# Antibody substitutions against a TfoX N-terminal domain

How does an antibody grip a surface where greasy side chains lie among acids and amides? This site, on a TfoX N-terminal domain-containing protein from Alphaproteobacteria, spreads that mixture over helices and loops. Burying nonpolar groups generally pays, while polar groups need partners to replace the water they lose.

Target: MAYDKGLAQIMRDDLCDVIGISVKKLFGGLAFMYAGHMVCGIHKDGAMFRVGKDQEAEAKAIEGAGDMMFTGRKMGGLIDVTDEAFVDDNRRALCMGMALLHAQSLPPKS

Starting antibody Fv: VH: QVQLVQSGAEVKKPGASVKVSCKAFGYIDRLILIHWVRQAPGQGLEWVGWIIPLDGRTNYAQKFQGRVTMTRDTSISTAYMELSRLRSDDTAVYYCARASLHKQASPIWGQGTMVTVSS VL: DIQMTQSPSSVSASVGDRVTIACRASESIGNFLNWYQQRPGKAPQLLIYAASYLQSGVPSRFSGSGSGTDFTLTINSLQPEDFATYYCQQHVMLILTFGGGTKLEIK

Predicted structure:
Amino acid sequence: MAYDKGLAQIMRDDLCDVIGISVKKLFGGLAFMYAGHMVCGIHKDGAMFRVGKDQEAEAKAIEGAGDMMFTGRKMGGLIDVTDEAFVDDNRRALCMGMALLHAQSLPPKS
Amino acid sequence: QVQLVQSGAEVKKPGASVKVSCKAFGYIDRLILIHWVRQAPGQGLEWVGWIIPLDGRTNYAQKFQGRVTMTRDTSISTAYMELSRLRSDDTAVYYCARASLHKQASPIWGQGTMVTVSS
Amino acid sequence: DIQMTQSPSSVSASVGDRVTIACRASESIGNFLNWYQQRPGKAPQLLIYAASYLQSGVPSRFSGSGSGTDFTLTINSLQPEDFATYYCQQHVMLILTFGGGTKLEIK
């Protein structure tokens, strides 16, 4: 498998009580969706969160959180977190809360 | 066993301001959202806005934009709602209510604060 | 701006009756719909979330149905403690809108 199943299970556990979460397979990873919007995911290099552009600066102030880069390009509104940041309950809870706030603030998709 | 305890009843004159507090006891959620909702006597429920206590971000209902300010003091687990330029139709019970972004069920409501605006 | 229209505004019923309360949204809200019970002098209490999920501790005689724009709260075998006002509430984009309420009076 291209992603860490232990990290994925932590993410599933965090989201188990959120009504409307679904899981979608992506290239080399999993994405967790809320009402048609990606919230977070696990890829081969660790965890990512969609916090939105408005929260990006605040999210990156968390130790171990940084820009998500794809082919050398910054992915706006997305952050990557180190495994150390992700397994830290407090840092993970902050990232997850920002991602859920962003997703829940958007109009639902089908 | 989370409880929200609100400040006591207030009587104000038109044009004044009121600041209602909402203190959390037994607070253990990682990230929460505090809504403020009011209810005029004999009327239904009306949303005023919310605050994220962790970082202080707010969202106000359009009707209250420019008159309401929500703040918090995380050192004492307390959220505040201040409403300025009071009018008689602001007379209502003001509730705070906790919602968790991780668990959409089980909101917790404060007991309510009666604010009376009279000439 | 999402508006919630609740009907009827009041209903009188006897113990043991079945009561239905309707709630309509001005645009689709998916299943982002809660039902609350408010007893006189008390804060509202959640009954139903996500349109049809029963809150823990709520009697099974309460049920919710619907999605999109049309929603129903049903109380089967009405009990004396069910005398209260009932509100629907949407929360799309974390903005709350309440229905006008339905006052349930026991004959």

Numbering runs sequentially along each chain, without an antibody numbering scheme. All structures and binding effects are computed rather than measured, and may be mistaken. Each round tests one substitution on the incumbent, the best design so far.

## Round 1

What does heavy-chain D55G do in CDR-H2?

Prediction: Predicted binding is essentially unchanged, so the incumbent stays. Glycine removes a negative charge beside target Glu58, along with most of that contact. Heavy-chain Arg57 trades target Gln55 for a salt bridge with target Asp54. These gains and losses may cancel.

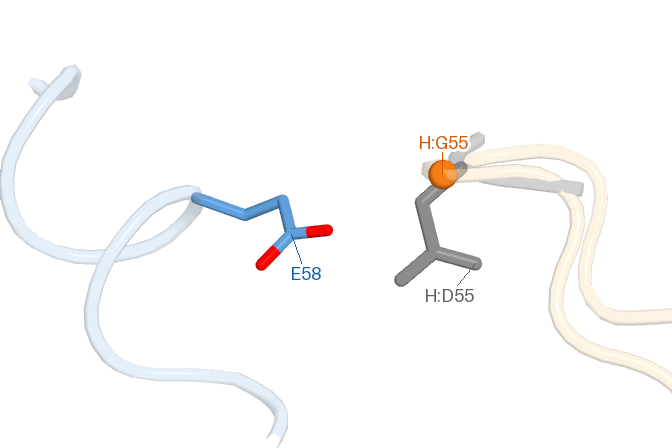
Heavy-chain D55G near target Glu58, with the old binder laid onto the new pose, the old residue gray, the new orange and the target blue. Each close-up shows one of several predicted models, with close polar atoms joined by dashes; the text goes by what most predictions agree on, which may be fewer bonds.

## Round 2

How does heavy-chain R57M, also in CDR-H2, fare?

Prediction: It is a far poorer predicted binder and is dropped. Arginine lies against target Gln55 and hydrogen-bonds to it. The methionine variant cannot be placed reliably on the target, leaving the cause uncertain.

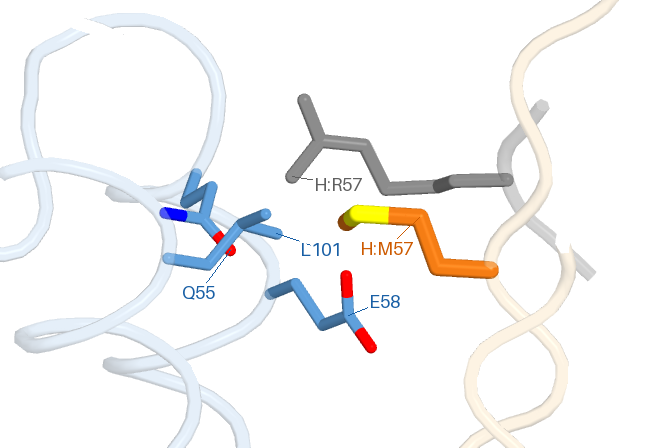
Heavy-chain R57M with target Gln55, Glu58 and Leu101.

## Round 3

What follows from light-chain L94Q in CDR-L3?

Prediction: It is predicted to impair binding severely, and the incumbent stands. Leucine rests against target Gln104. A polar amide may suit this spot less well, but there is no dependable model of the new complex.

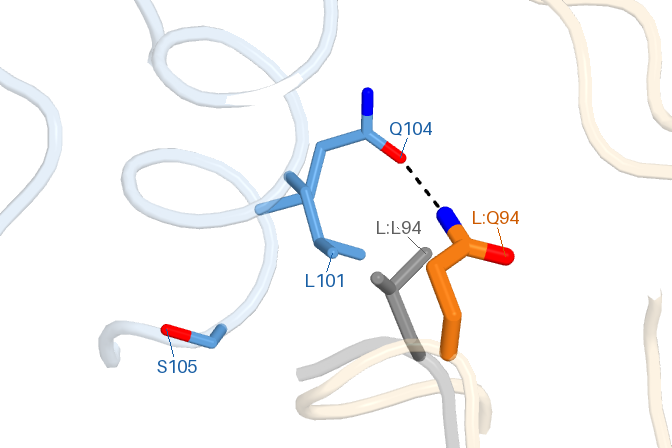
Light-chain L94Q with target Leu101, Gln104 and Ser105.

## Round 4

Does heavy-chain I32S in CDR-H1 matter?

Prediction: It gives a better predicted binder, which becomes the incumbent. Neither isoleucine nor serine touches the target consistently, so contacts do not explain the gain. The smaller, polar residue might affect how the loop settles.

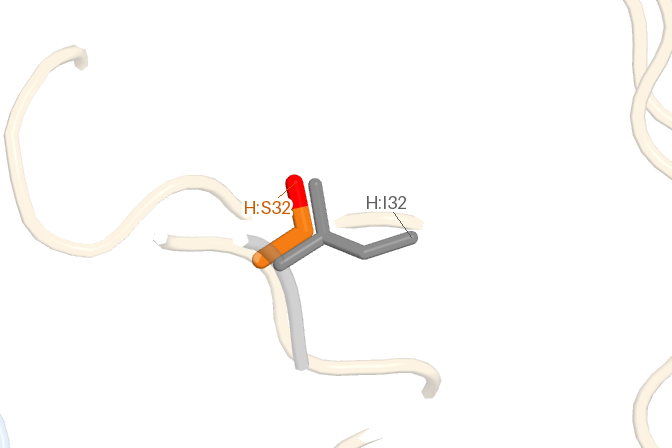
Heavy-chain I32S, with no target residue near enough to draw.

## Round 5

What is the effect of Y49E in the light-chain framework?

Prediction: It is a comparable predicted binder and is not kept. Glutamate touches target Ile19, as tyrosine does, suggesting that the ring is dispensable. Heavy-chain Gln104 loses its hydrogen bond to the target Ile19 backbone but meets target Asp17.

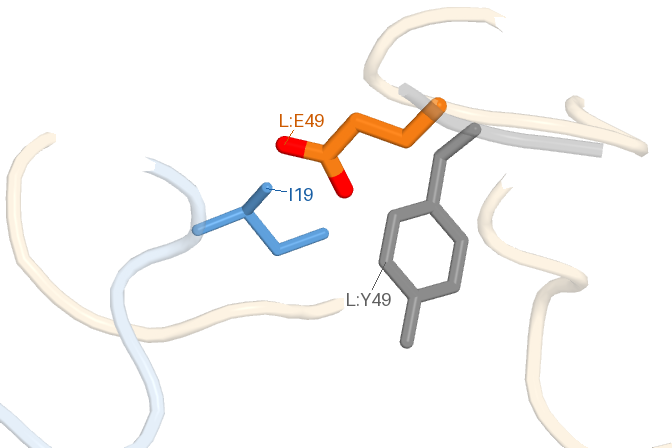
Light-chain Y49E beside target Ile19.

## Round 6

How does light-chain L94H compare with the incumbent?

Prediction: It is a poorer predicted binder, so leucine stays. Histidine keeps the contact with target Gln104, adds a hydrogen bond to it and reaches target Leu101. However, heavy-chain contacts shift, with Leu31 leaving target Gly97. That rearrangement, or burial of a polar ring, may outweigh the new bond.

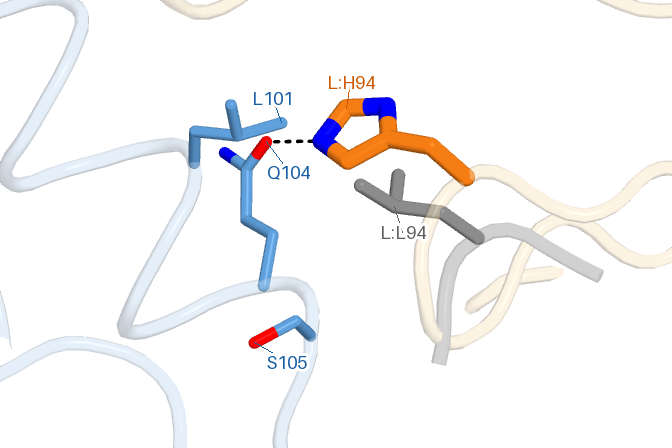
Light-chain L94H with target Leu101, Gln104 and Ser105.

## Round 7

What happens with light-chain G30N in CDR-L1?

Prediction: It is predicted to improve binding and is carried forward. Glycine makes no lasting target contact, whereas asparagine meets target Pro108 and hydrogen-bonds to the backbone of target Ser110. A short amide appears well suited to the target's C-terminal tail.

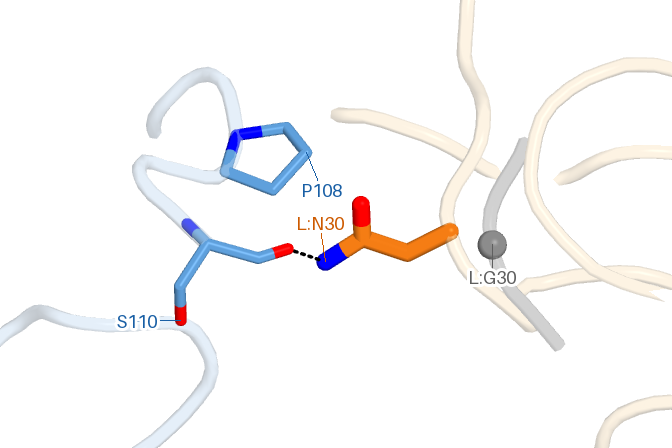
Light-chain G30N near target Pro108 and Ser110.

## Round 8

What does light-chain V92L do in CDR-L3?

Prediction: The result is a poorer predicted binder, and valine remains. Both side chains touch target Pro108, so contacts leave the loss unexplained. Leucine's extra length and different branching may fit less comfortably.

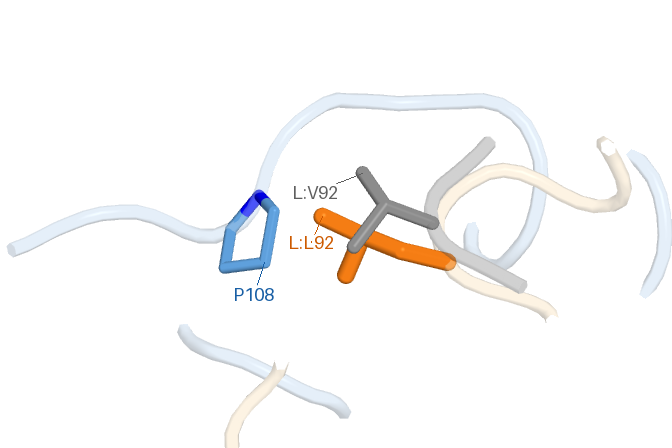
Light-chain V92L beside target Pro108.

## Round 9

How does heavy-chain I52F in CDR-H2 fare?

Prediction: This is a better predicted binder and the new incumbent. Isoleucine touches target Leu101, while phenylalanine also covers target Gly97. Lacking a side chain, glycine plausibly leaves room for a ring against the helix. The gain comes although heavy-chain Arg57 loses its hydrogen bond to target Gln55.

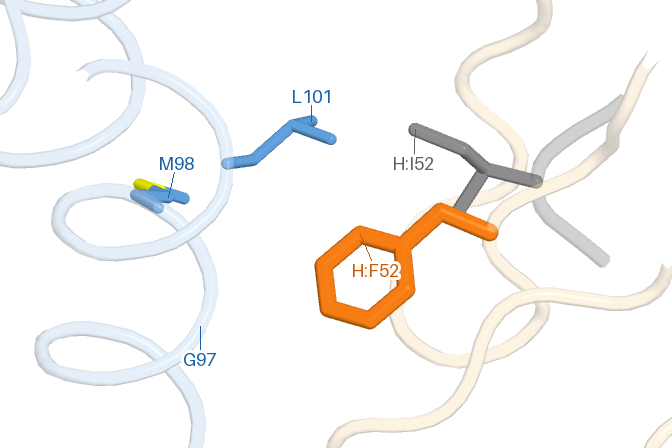
Heavy-chain I52F with target Gly97, Met98 and Leu101.

## Round 10

Does light-chain A50Y in CDR-L2 matter?

Prediction: Predicted binding holds about level, and alanine stays. Either residue contacts target Ile19, so the larger ring gains no new partner. Heavy-chain Gln104 picks up target Val18 without evident benefit.

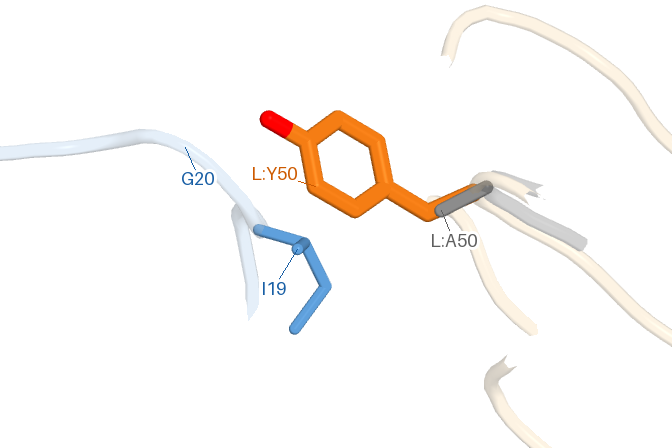
Light-chain A50Y near target Ile19 and Gly20.

## Round 11

What follows from heavy-chain Q104W in CDR-H3?

Prediction: The substitution is predicted to impair binding and is set aside. Glutamine hydrogen-bonds to the backbone of target Ile19. Tryptophan instead lies against target Gln104 and hydrogen-bonds there, while other heavy-chain contacts shift. Its bulk may force a less favorable fit.

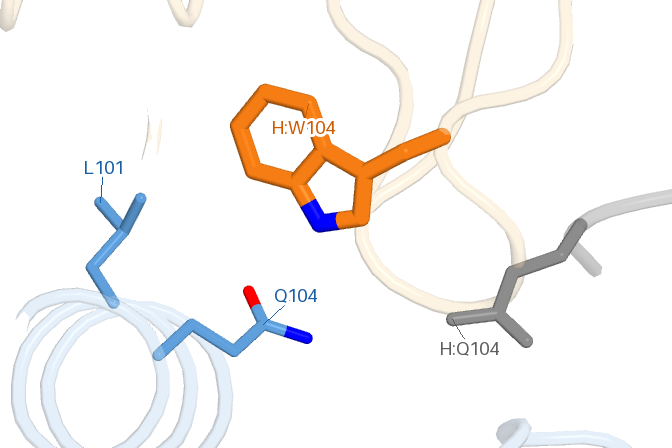
Heavy-chain Q104W near target Leu101 and Gln104, with the old binder laid onto the new pose.

## Round 12

What is the effect of light-chain L94G?

Prediction: Glycine makes a poorer predicted binder, leaving the incumbent in place. A backbone hydrogen bond replaces leucine's packing against target Gln104, and light-chain Tyr53 loses target Ile19. New hydrogen bonds here and elsewhere apparently cannot make up for the missing side chain.

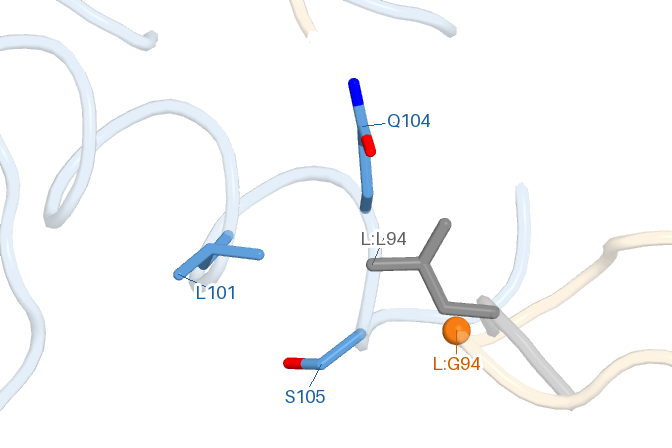
Light-chain L94G with target Leu101, Gln104 and Ser105.

## Round 13

How does heavy-chain R57T compare with the incumbent?

Prediction: The two are similar predicted binders, and arginine is retained. Threonine gives up the contact with target Gln55 and a salt bridge with target Glu58, while heavy-chain Asp55 comes against that glutamate. Arginine thus seems dispensable here. Round 2 may reflect something particular to methionine or to that earlier incumbent.

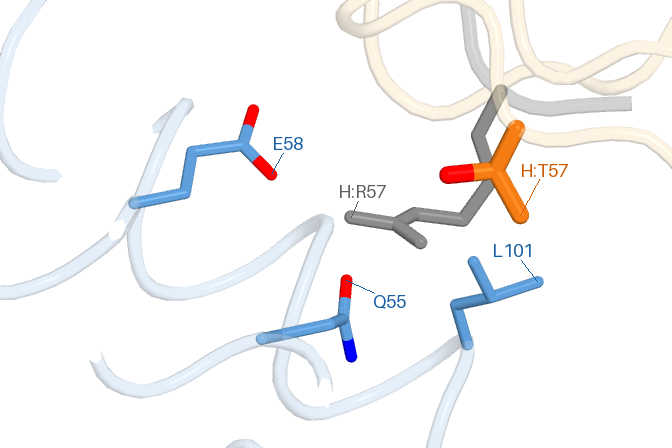
Heavy-chain R57T with target Gln55, Glu58 and Leu101.

## Round 14

What happens with heavy-chain D55T?

Prediction: Threonine is predicted to improve binding and joins the incumbent. It removes the like charge near target Glu58 and nestles against target Met98, while heavy-chain Arg57 regains its hydrogen bond to target Gln55. Glycine also removes the charge, without benefit on an earlier incumbent, so the added packing may be the difference.

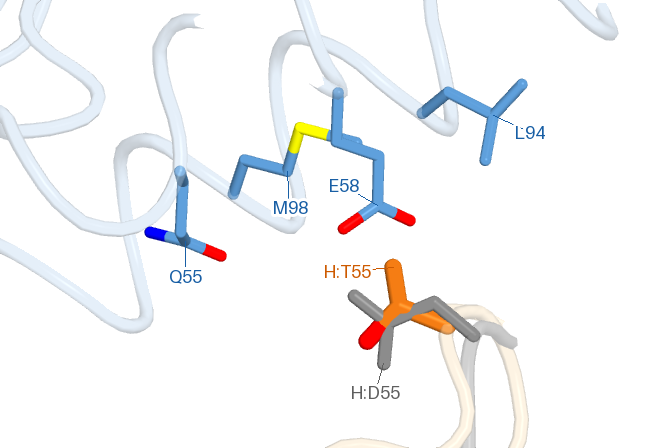
Heavy-chain D55T among target Gln55, Glu58, Leu94 and Met98.

## Round 15

What does light-chain L94F do?

Prediction: It yields a much poorer predicted binder and is dropped. Phenylalanine still touches target Gln104, but light-chain Asn30 and Phe32 lose target Pro108, and light-chain Tyr49 loses target Ile19. The ring may push the light chain out of position, suggesting that shape matters alongside hydrophobicity.

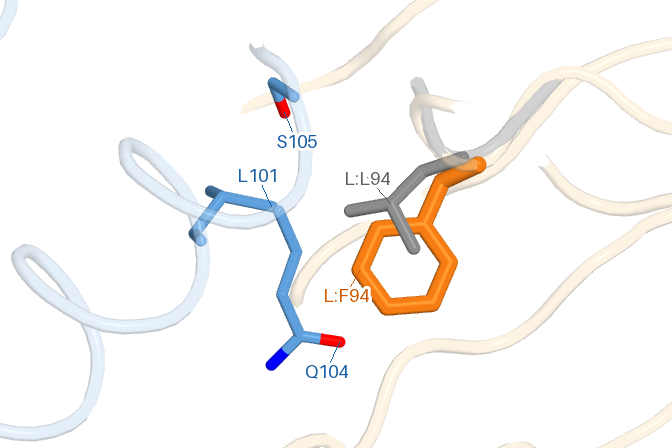
Light-chain L94F with target Leu101, Gln104 and Ser105.

## Round 16

How does heavy-chain L101R in CDR-H3 fare?

Prediction: Arginine is predicted to impair binding, so leucine stays. Leucine sits against target Leu100 and Leu101, and its backbone hydrogen-bonds to target Gln104. Arginine instead touches that glutamine and bonds to the backbone of target Gly97, while heavy-chain Phe52 loses target Leu101. A charged group probably suits this greasy patch poorly.

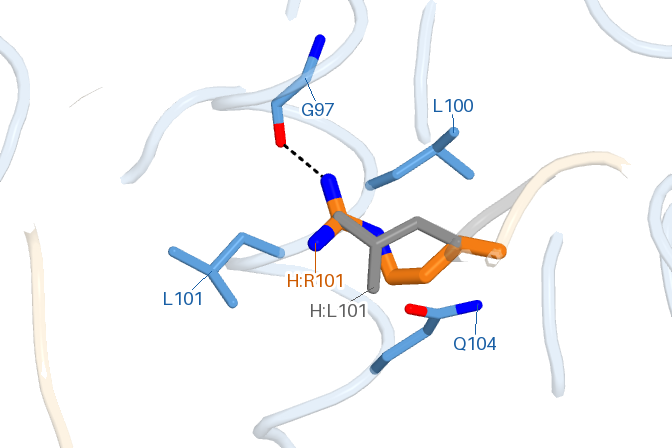
Heavy-chain L101R with target Gly97, Leu100, Leu101 and Gln104.

## What the target asks of a binder

The best design combines heavy-chain I32S/I52F/D55T with light-chain G30N. It is a far better predicted binder than the start, with a confidently modelled interface.

Final sequence: VH: QVQLVQSGAEVKKPGASVKVSCKAFGYIDRLSLIHWVRQAPGQGLEWVGWIFPLTGRTNYAQKFQGRVTMTRDTSISTAYMELSRLRSDDTAVYYCARASLHKQASPIWGQGTMVTVSS VL: DIQMTQSPSSVSASVGDRVTIACRASESINNFLNWYQQRPGKAPQLLIYAASYLQSGVPSRFSGSGSGTDFTLTINSLQPEDFATYYCQQHVMLILTFGGGTKLEIK

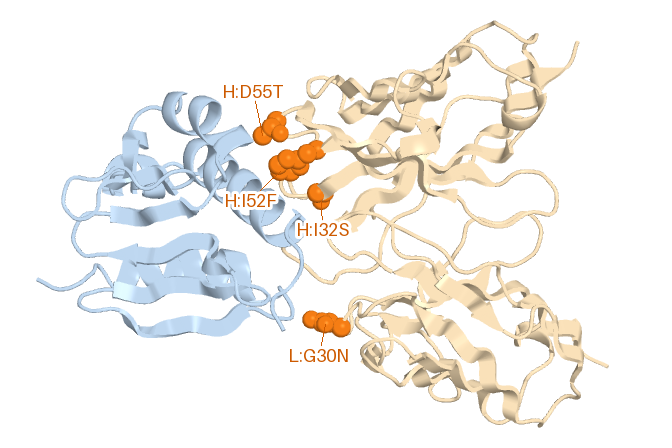
The final complex, with the target pale blue, the binder pale orange and side chains that differ from the start as orange spheres.

The predictions favor nonpolar cover over the target helix from Ala93 to Leu101, supplied by heavy-chain Leu31, Trp50, Phe52, Leu54 and Leu101. They also favor neutral threonine at heavy-chain 55, against target Met98, and serine at heavy-chain 32, for unclear reasons.

On the light chain, they prefer Asn30 at target Pro108, alongside Phe32, and compact valine over leucine at 92. Light-chain Leu94, against target Gln104, outranks every replacement tried, whether polar, aromatic or tiny. Light-chain 49 and 50 appear more tolerant.

The predictions disfavor arginine at heavy-chain 101, tryptophan at heavy-chain 104 and methionine at heavy-chain 57, although threonine is tolerated at that last position. Above all, they caution against giving up well-fitted nonpolar packing for an extra hydrogen bond.